The target is a bacterial ABM domain-containing protein: MIVRTWRCQALADRADAYHAYLTGTVFRSLDDIDGHRGAYLLRRDLDGESAGQVEFQAITFWDSVEAIKQYAGEEIGVAVVKPEAKAMLSDFDRFVHHYTLIHDTVRDGGGSFHPPL

The starting design is a 93-residue minibinder: QNFSTPSEAIQYFVERKDYDALRKLKEILRGRIKNKEIAAFAVTLFDIFLILGEEIEKAEKAGKKDQDYYDLKAAREEHGNKLVNYARDYIDN

In silico complex, binder last:
């Protein structure tokens, strides 16, 4: 299992539009890809110099790099951000990170008690 | 002006870049479309077109006609077509 992560930041008055765009277009298209296993979208409101902006973290789950390439193309580690997405974003990561999933208690349903060793 | 269908009204205002008319039409259709999923996605497509229009106007006011500006204009054309086609396929009936 491969976990693909990408961070971006939306203008506050565009955060809901970006959420709707991402889930209604991008994430919906992933459901049609063999080897795509799910997605999370995380949100937090920023403060300090970035007050009034919203950070998003997209987290997607994949069986293989070949499955990811069907979505992202050959250069899976380089973010391709469409102009409509850029219009809603104040910042975004230029690179996409991929992790091997080595432990998972969330997707397994959890609930087993394991006393300390 | 009288329009036979939502898609005809949308096309008319998209071609003219009449963003104020499109904002009003968006709210009218949000309230009239019974299928909540269709209404939500229609609103998303309206918002994308309107946001692209806003960024294009900002760039024009600032005199910034670089490659990003022309990419925004191409995206606005693409999303205007998507909005009209969606209305034709899912809203007009």

The site is mostly helical. One stretch of the target presents Ala17, Ala20, Tyr21, Gly24 and Thr25, with Arg14 in a nearby loop, and another presents Pro83, Glu84, Lys86, Ala87 and Met88. The binder's helix 3 lays Phe41, Thr44, Ile48, Ile51 and Leu52 across this surface, while its Glu54 and Glu55 form salt bridges with target Arg14. Helix 4 meets target Pro83 and Glu84.

Structures and effects on binding all come from prediction, so they are plausible estimates rather than measurements. Each step mutates the running best, and its mutations are kept only if the result scores above it.

## Step 1: I48T

I48T scores above the starting design and is kept. In helix 3, Ile48 lies against target Tyr21 and Glu84; threonine keeps Glu84 and trades Tyr21 for Met88. A smaller, partly polar side chain may sit more comfortably beside the charged glutamate.

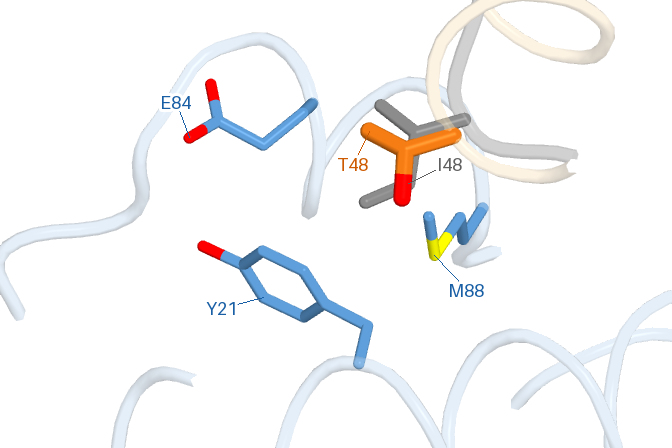
I48T with target Tyr21, Glu84 and Met88, showing the old side chain in gray, the new one in orange and target residues in blue. In every panel, a dashed line is a polar contact in that particular model; some don't hold up in repeat predictions, and the text doesn't count them.

## Step 2: H79W

H79W, in helix 4, scores above the running best and is carried forward. Histidine rests against target Glu84 and hydrogen-bonds to it. Tryptophan does the same and also reaches target Tyr21 and Thr25. A larger aromatic that still donates a hydrogen bond seems to suit this position.

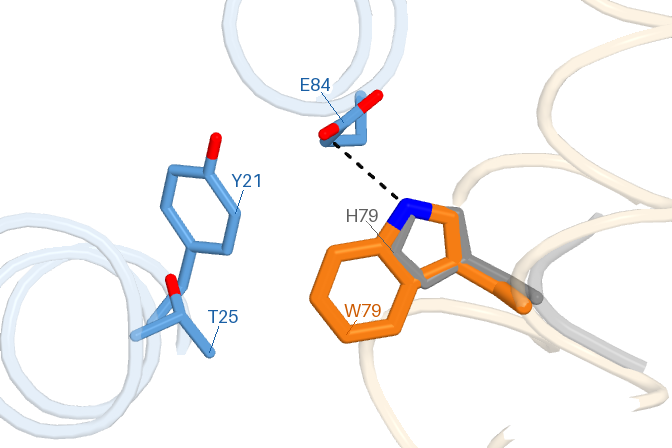
H79W beside target Tyr21, Thr25 and Glu84.

## Step 3: E55R

With E55R, the design scores below the running best. Binder Glu55 pairs with target Arg14 and touches Ala87. Arginine stays against Ala87 and hydrogen-bonds to its backbone, but loses the salt bridge. That bond apparently cannot make up for reversing a charge near Arg14.

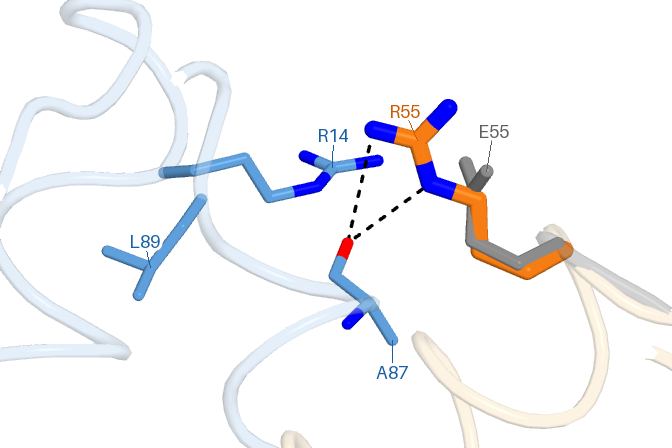
E55R with target Arg14, Ala87 and Leu89.

## Step 4: I51W

I51W scores far below the running best. Binder Ile51 nestles among target Arg14, Ala87 and Met88. The tryptophan variant cannot be placed reliably on the target, so there are no new contacts to read, though an indole is plausibly too large for this space.

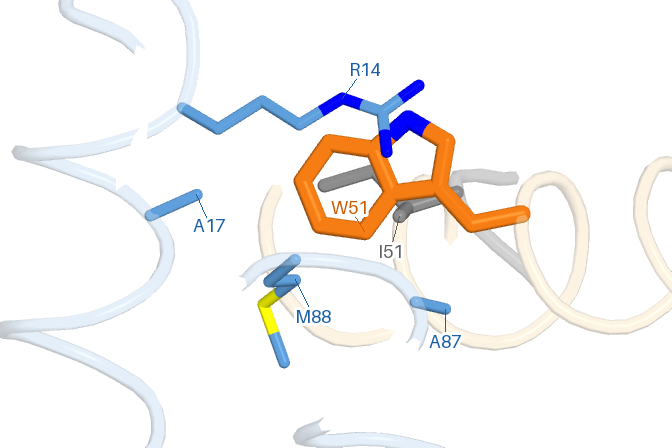
I51W among target Arg14, Ala17, Ala87 and Met88.

## Step 5: T48Y

The T48Y variant scores far below the running best. Threonine fits against target Glu84 and Met88, whereas tyrosine leaves the arrangement of the complex uncertain. Together with the gain from I48T, this suggests that position 48 has little room.

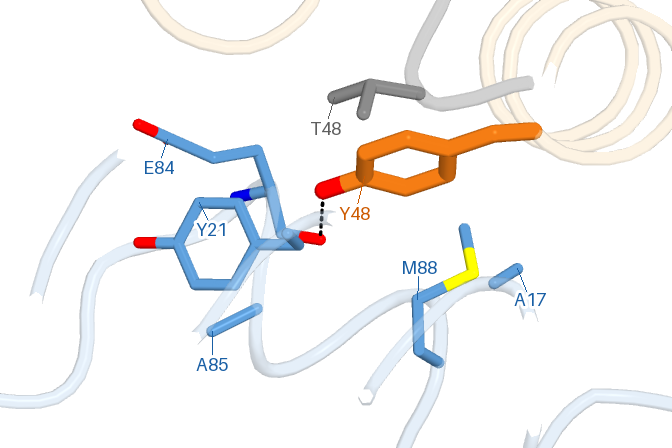
T48Y with target Ala17, Tyr21, Glu84, Ala85 and Met88.

## Step 6: D47N

D47N scores about level with the running best, so aspartate stays. Either side chain, on helix 3, only grazes target Ala17, and the negative charge here seems to matter little.

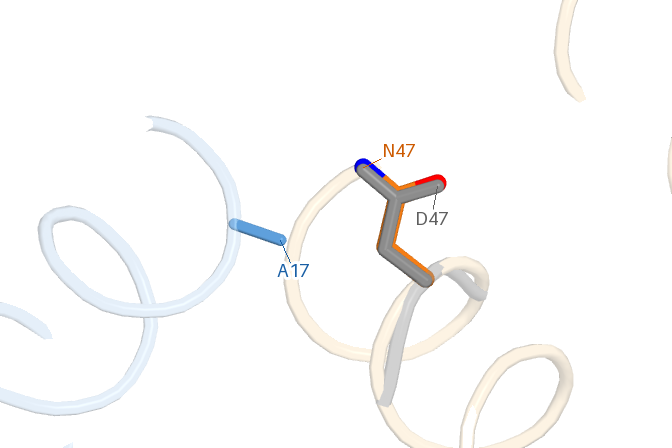
D47N near target Ala17.

## Step 7: L72Y and A75S

Together, L72Y and A75S score above the running best, and both are kept. In helix 4, Leu72 and Ala75 each touch target Pro83. Tyrosine extends that contact to target Lys86 and Ala87, while serine stays on Pro83 and adds a hydrogen bond to Glu84. Binder Asp68 also gains a salt bridge to target Lys86. Broader coverage and the new polar pairings could each help, so neither mutation can be credited alone.

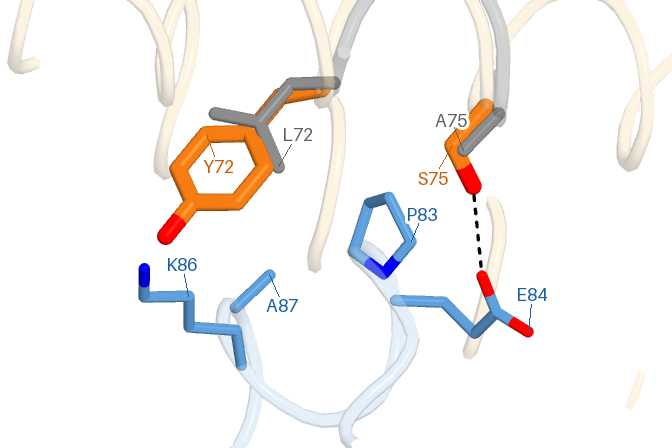
L72Y and A75S against target Pro83, Glu84, Lys86 and Ala87.

## Step 8: D47P and I51L

D47P with I51L scores far below the running best. Proline, like aspartate, only brushes target Ala17. Leucine keeps isoleucine's contacts with target Arg14 and Met88 but loses Ala87, and binder Phe41 comes away from target Thr25. Proline may distort helix 3, or leucine may fit less snugly; this pair does not separate the two.

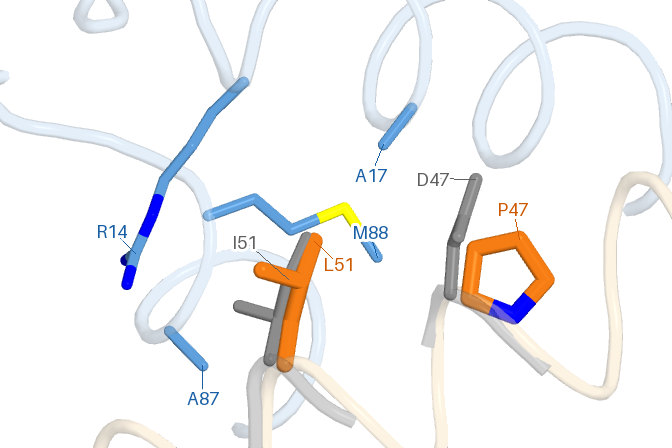
D47P and I51L with target Arg14, Ala17, Ala87 and Met88.

## Step 9: E55R and D71N

The combination of E55R and D71N scores below the running best. Arg55 again exchanges the salt bridge with target Arg14 for a hydrogen bond to the Ala87 backbone, while position 71 touches target Pro83 as either residue. Binder Lys58 no longer sits near the similarly charged Arg14, but any relief is insufficient. Given its effect alone, E55R is the likely cause.

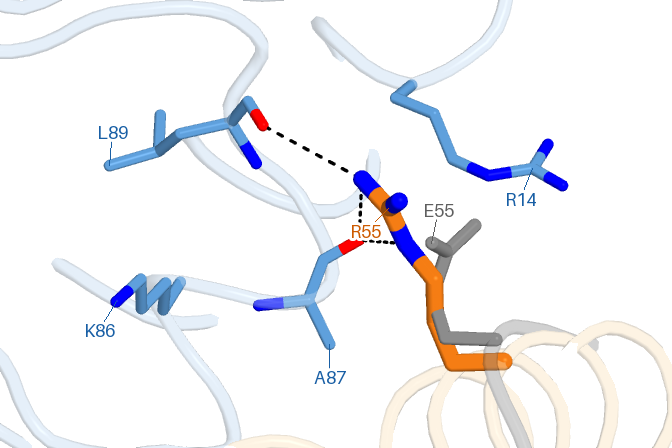
E55R with target Arg14, Lys86, Ala87 and Leu89.

## Step 10: T44Y and Y72L

With T44Y and Y72L, the design scores far below the running best. Tyr44 keeps threonine's contacts with target Ala20 and Tyr21, adds Gly24 and hydrogen-bonds to Thr25, although binder Phe41 loses Thr25. Returning to Leu72 gives up target Lys86 and Ala87, leaving only Pro83. The cost could come from crowding at 44, lost coverage at 72, or both.

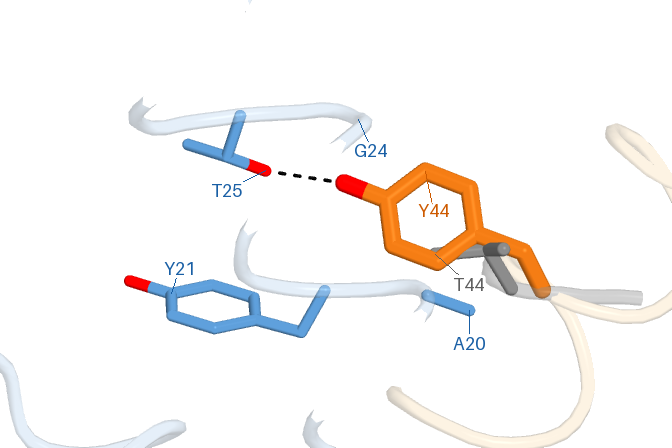
T44Y over target Ala20, Tyr21, Gly24 and Thr25.

## Step 11: T44V

T44V scores about the same as the running best and is not kept. Valine has much the same shape as threonine and likewise meets target Ala20 and Tyr21, so the hydroxyl appears dispensable. Binder Trp79 loses touch with target Thr25 at no evident cost.

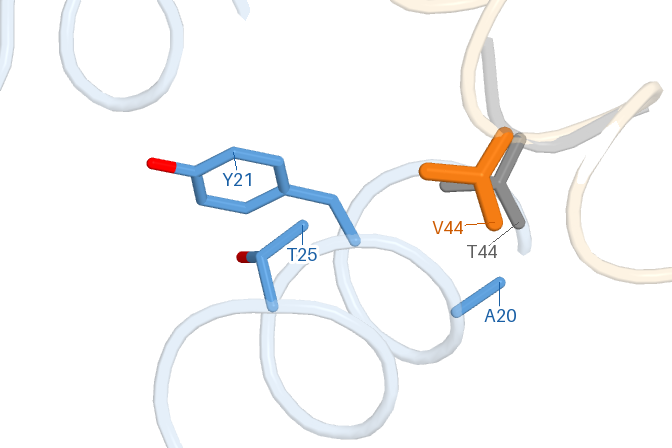
T44V beside target Ala20, Tyr21 and Thr25.

## Step 12: K58H and D68H

K58H plus D68H scores far below the running best. Neither histidine holds a lasting contact with the target. This removes a possible repulsion between binder Lys58 and target Arg14, but also the salt bridge from binder Asp68 to target Lys86. Binder Thr44 and Tyr72 lose target Tyr21 and Lys86, respectively. The broken salt bridge is a reasonable suspect, though neither mutation is tested alone.

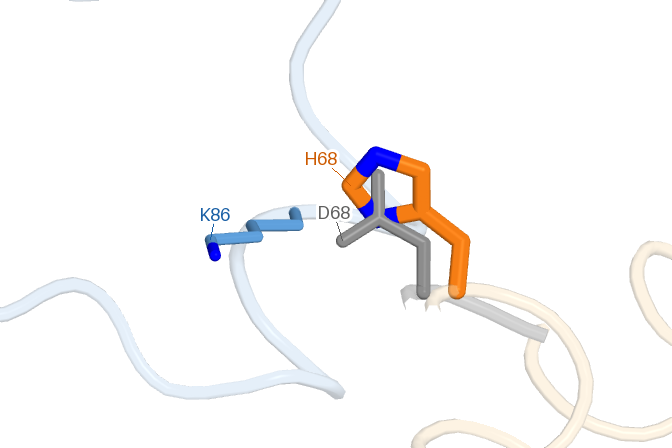
D68H near target Lys86.

## Step 13: D47F

D47F scores below the running best. Phenylalanine settles against target Ala17, which aspartate hardly reaches, while binder Tyr72 loses target Lys86. The ring may nudge the binder out of position, but the contacts do not clearly explain the drop.

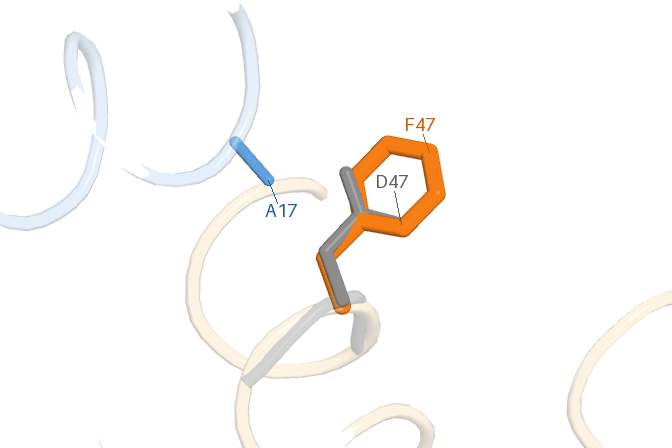
D47F beside target Ala17.

## Step 14: L52H

The L52H design scores far below the running best. Leu52 on helix 3 lies against target Glu84, and with histidine no dependable placement emerges. Leucine perhaps covers the nonpolar part of the glutamate side chain in a way that a flat, polar ring cannot.

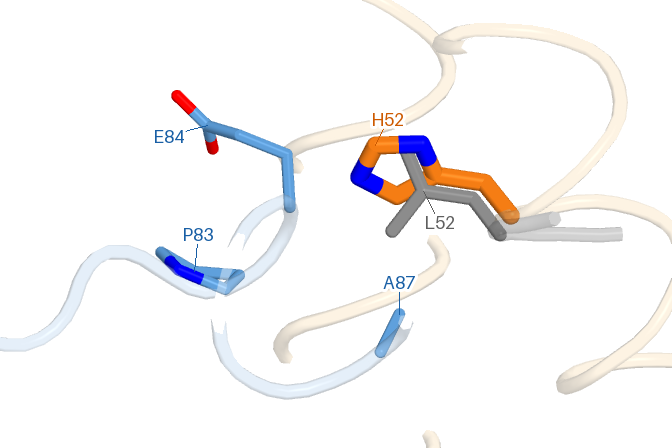
L52H with target Pro83, Glu84 and Ala87.

## Step 15: W79Y

W79Y scores roughly level with the running best, and tryptophan stays. Tyrosine preserves the contact and hydrogen bond with target Glu84 but gives up Tyr21 and Thr25. Binder Tyr72 also loses target Lys86, and binder Ser75 loses target Pro83. A large aromatic donor at Glu84 therefore seems more important than tryptophan's extra reach.

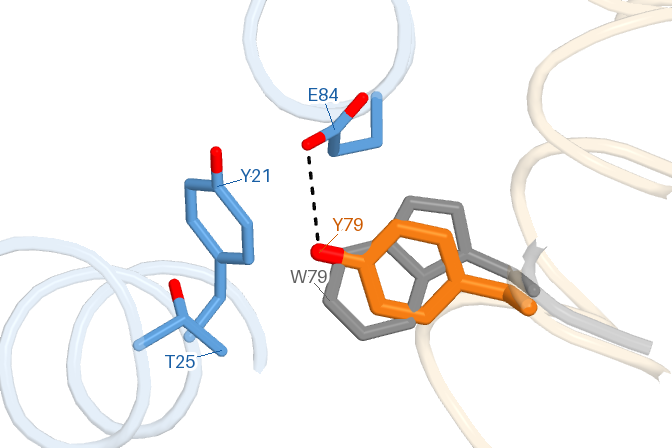
W79Y with target Tyr21, Thr25 and Glu84.

## Step 16: Y72F

Y72F scores about even with the running best and is not carried forward. Both rings cover target Pro83, Lys86 and Ala87, suggesting that the tyrosine hydroxyl adds little.

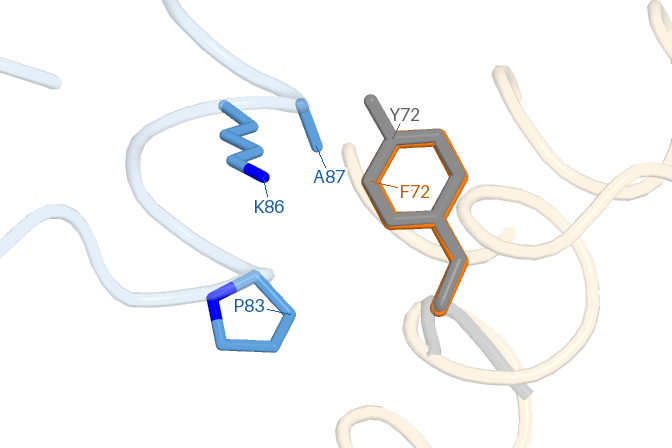
Y72F against target Pro83, Lys86 and Ala87.

## Step 17: E54D

With E54D, the design scores much like the running best, so glutamate remains. Both acids form the salt bridge to target Arg14, which apparently accommodates either length.

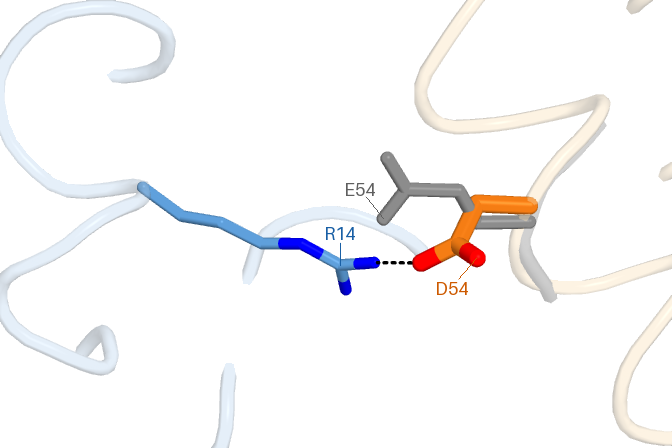
E54D beside target Arg14.

## The resulting design

The overall best carries I48T, L72Y, A75S and H79W. It scores far above the start, and its interface is predicted with confidence.

Its sequence is: QNFSTPSEAIQYFVERKDYDALRKLKEILRGRIKNKEIAAFAVTLFDTFLILGEEIEKAEKAGKKDQDYYDYKASREEWGNKLVNYARDYIDN

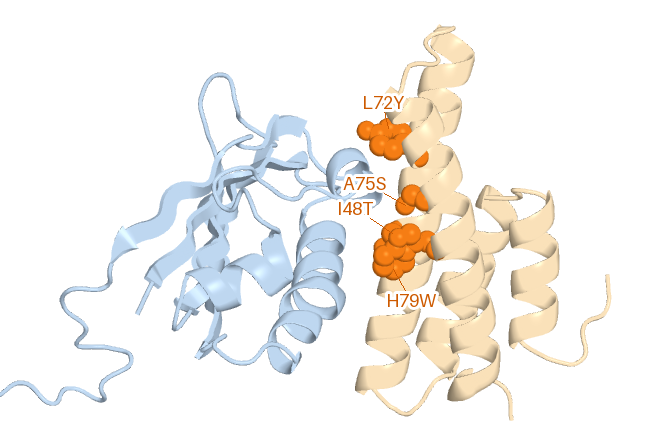
The final complex, with the target in pale blue, the binder in pale orange and side chains changed from the start as orange spheres.

On binder helix 3, the predictions favor compact side chains: threonine or valine at 44 over target Ala20 and Tyr21, threonine at 48 against target Glu84 and Met88, isoleucine at 51 and leucine at 52. Binder Phe41 covers target Gly24 and Thr25, but is never varied. Target Arg14 appears to want acidic partners, with either acid at 54 and glutamate at 55.

On helix 4, the favored arrangement has an aromatic ring at 72 across target Pro83, Lys86 and Ala87, with binder Asp68 pairing with Lys86. Serine at 75 and tryptophan or tyrosine at 79 donate hydrogen bonds to target Glu84.

The predictions disfavor bulky aromatics at binder positions 47, 48 and 51, histidine at 52 and arginine at 55. Proline at 47, tyrosine at 44 and loss of the acid at 68 also look risky, although each is seen only alongside another mutation.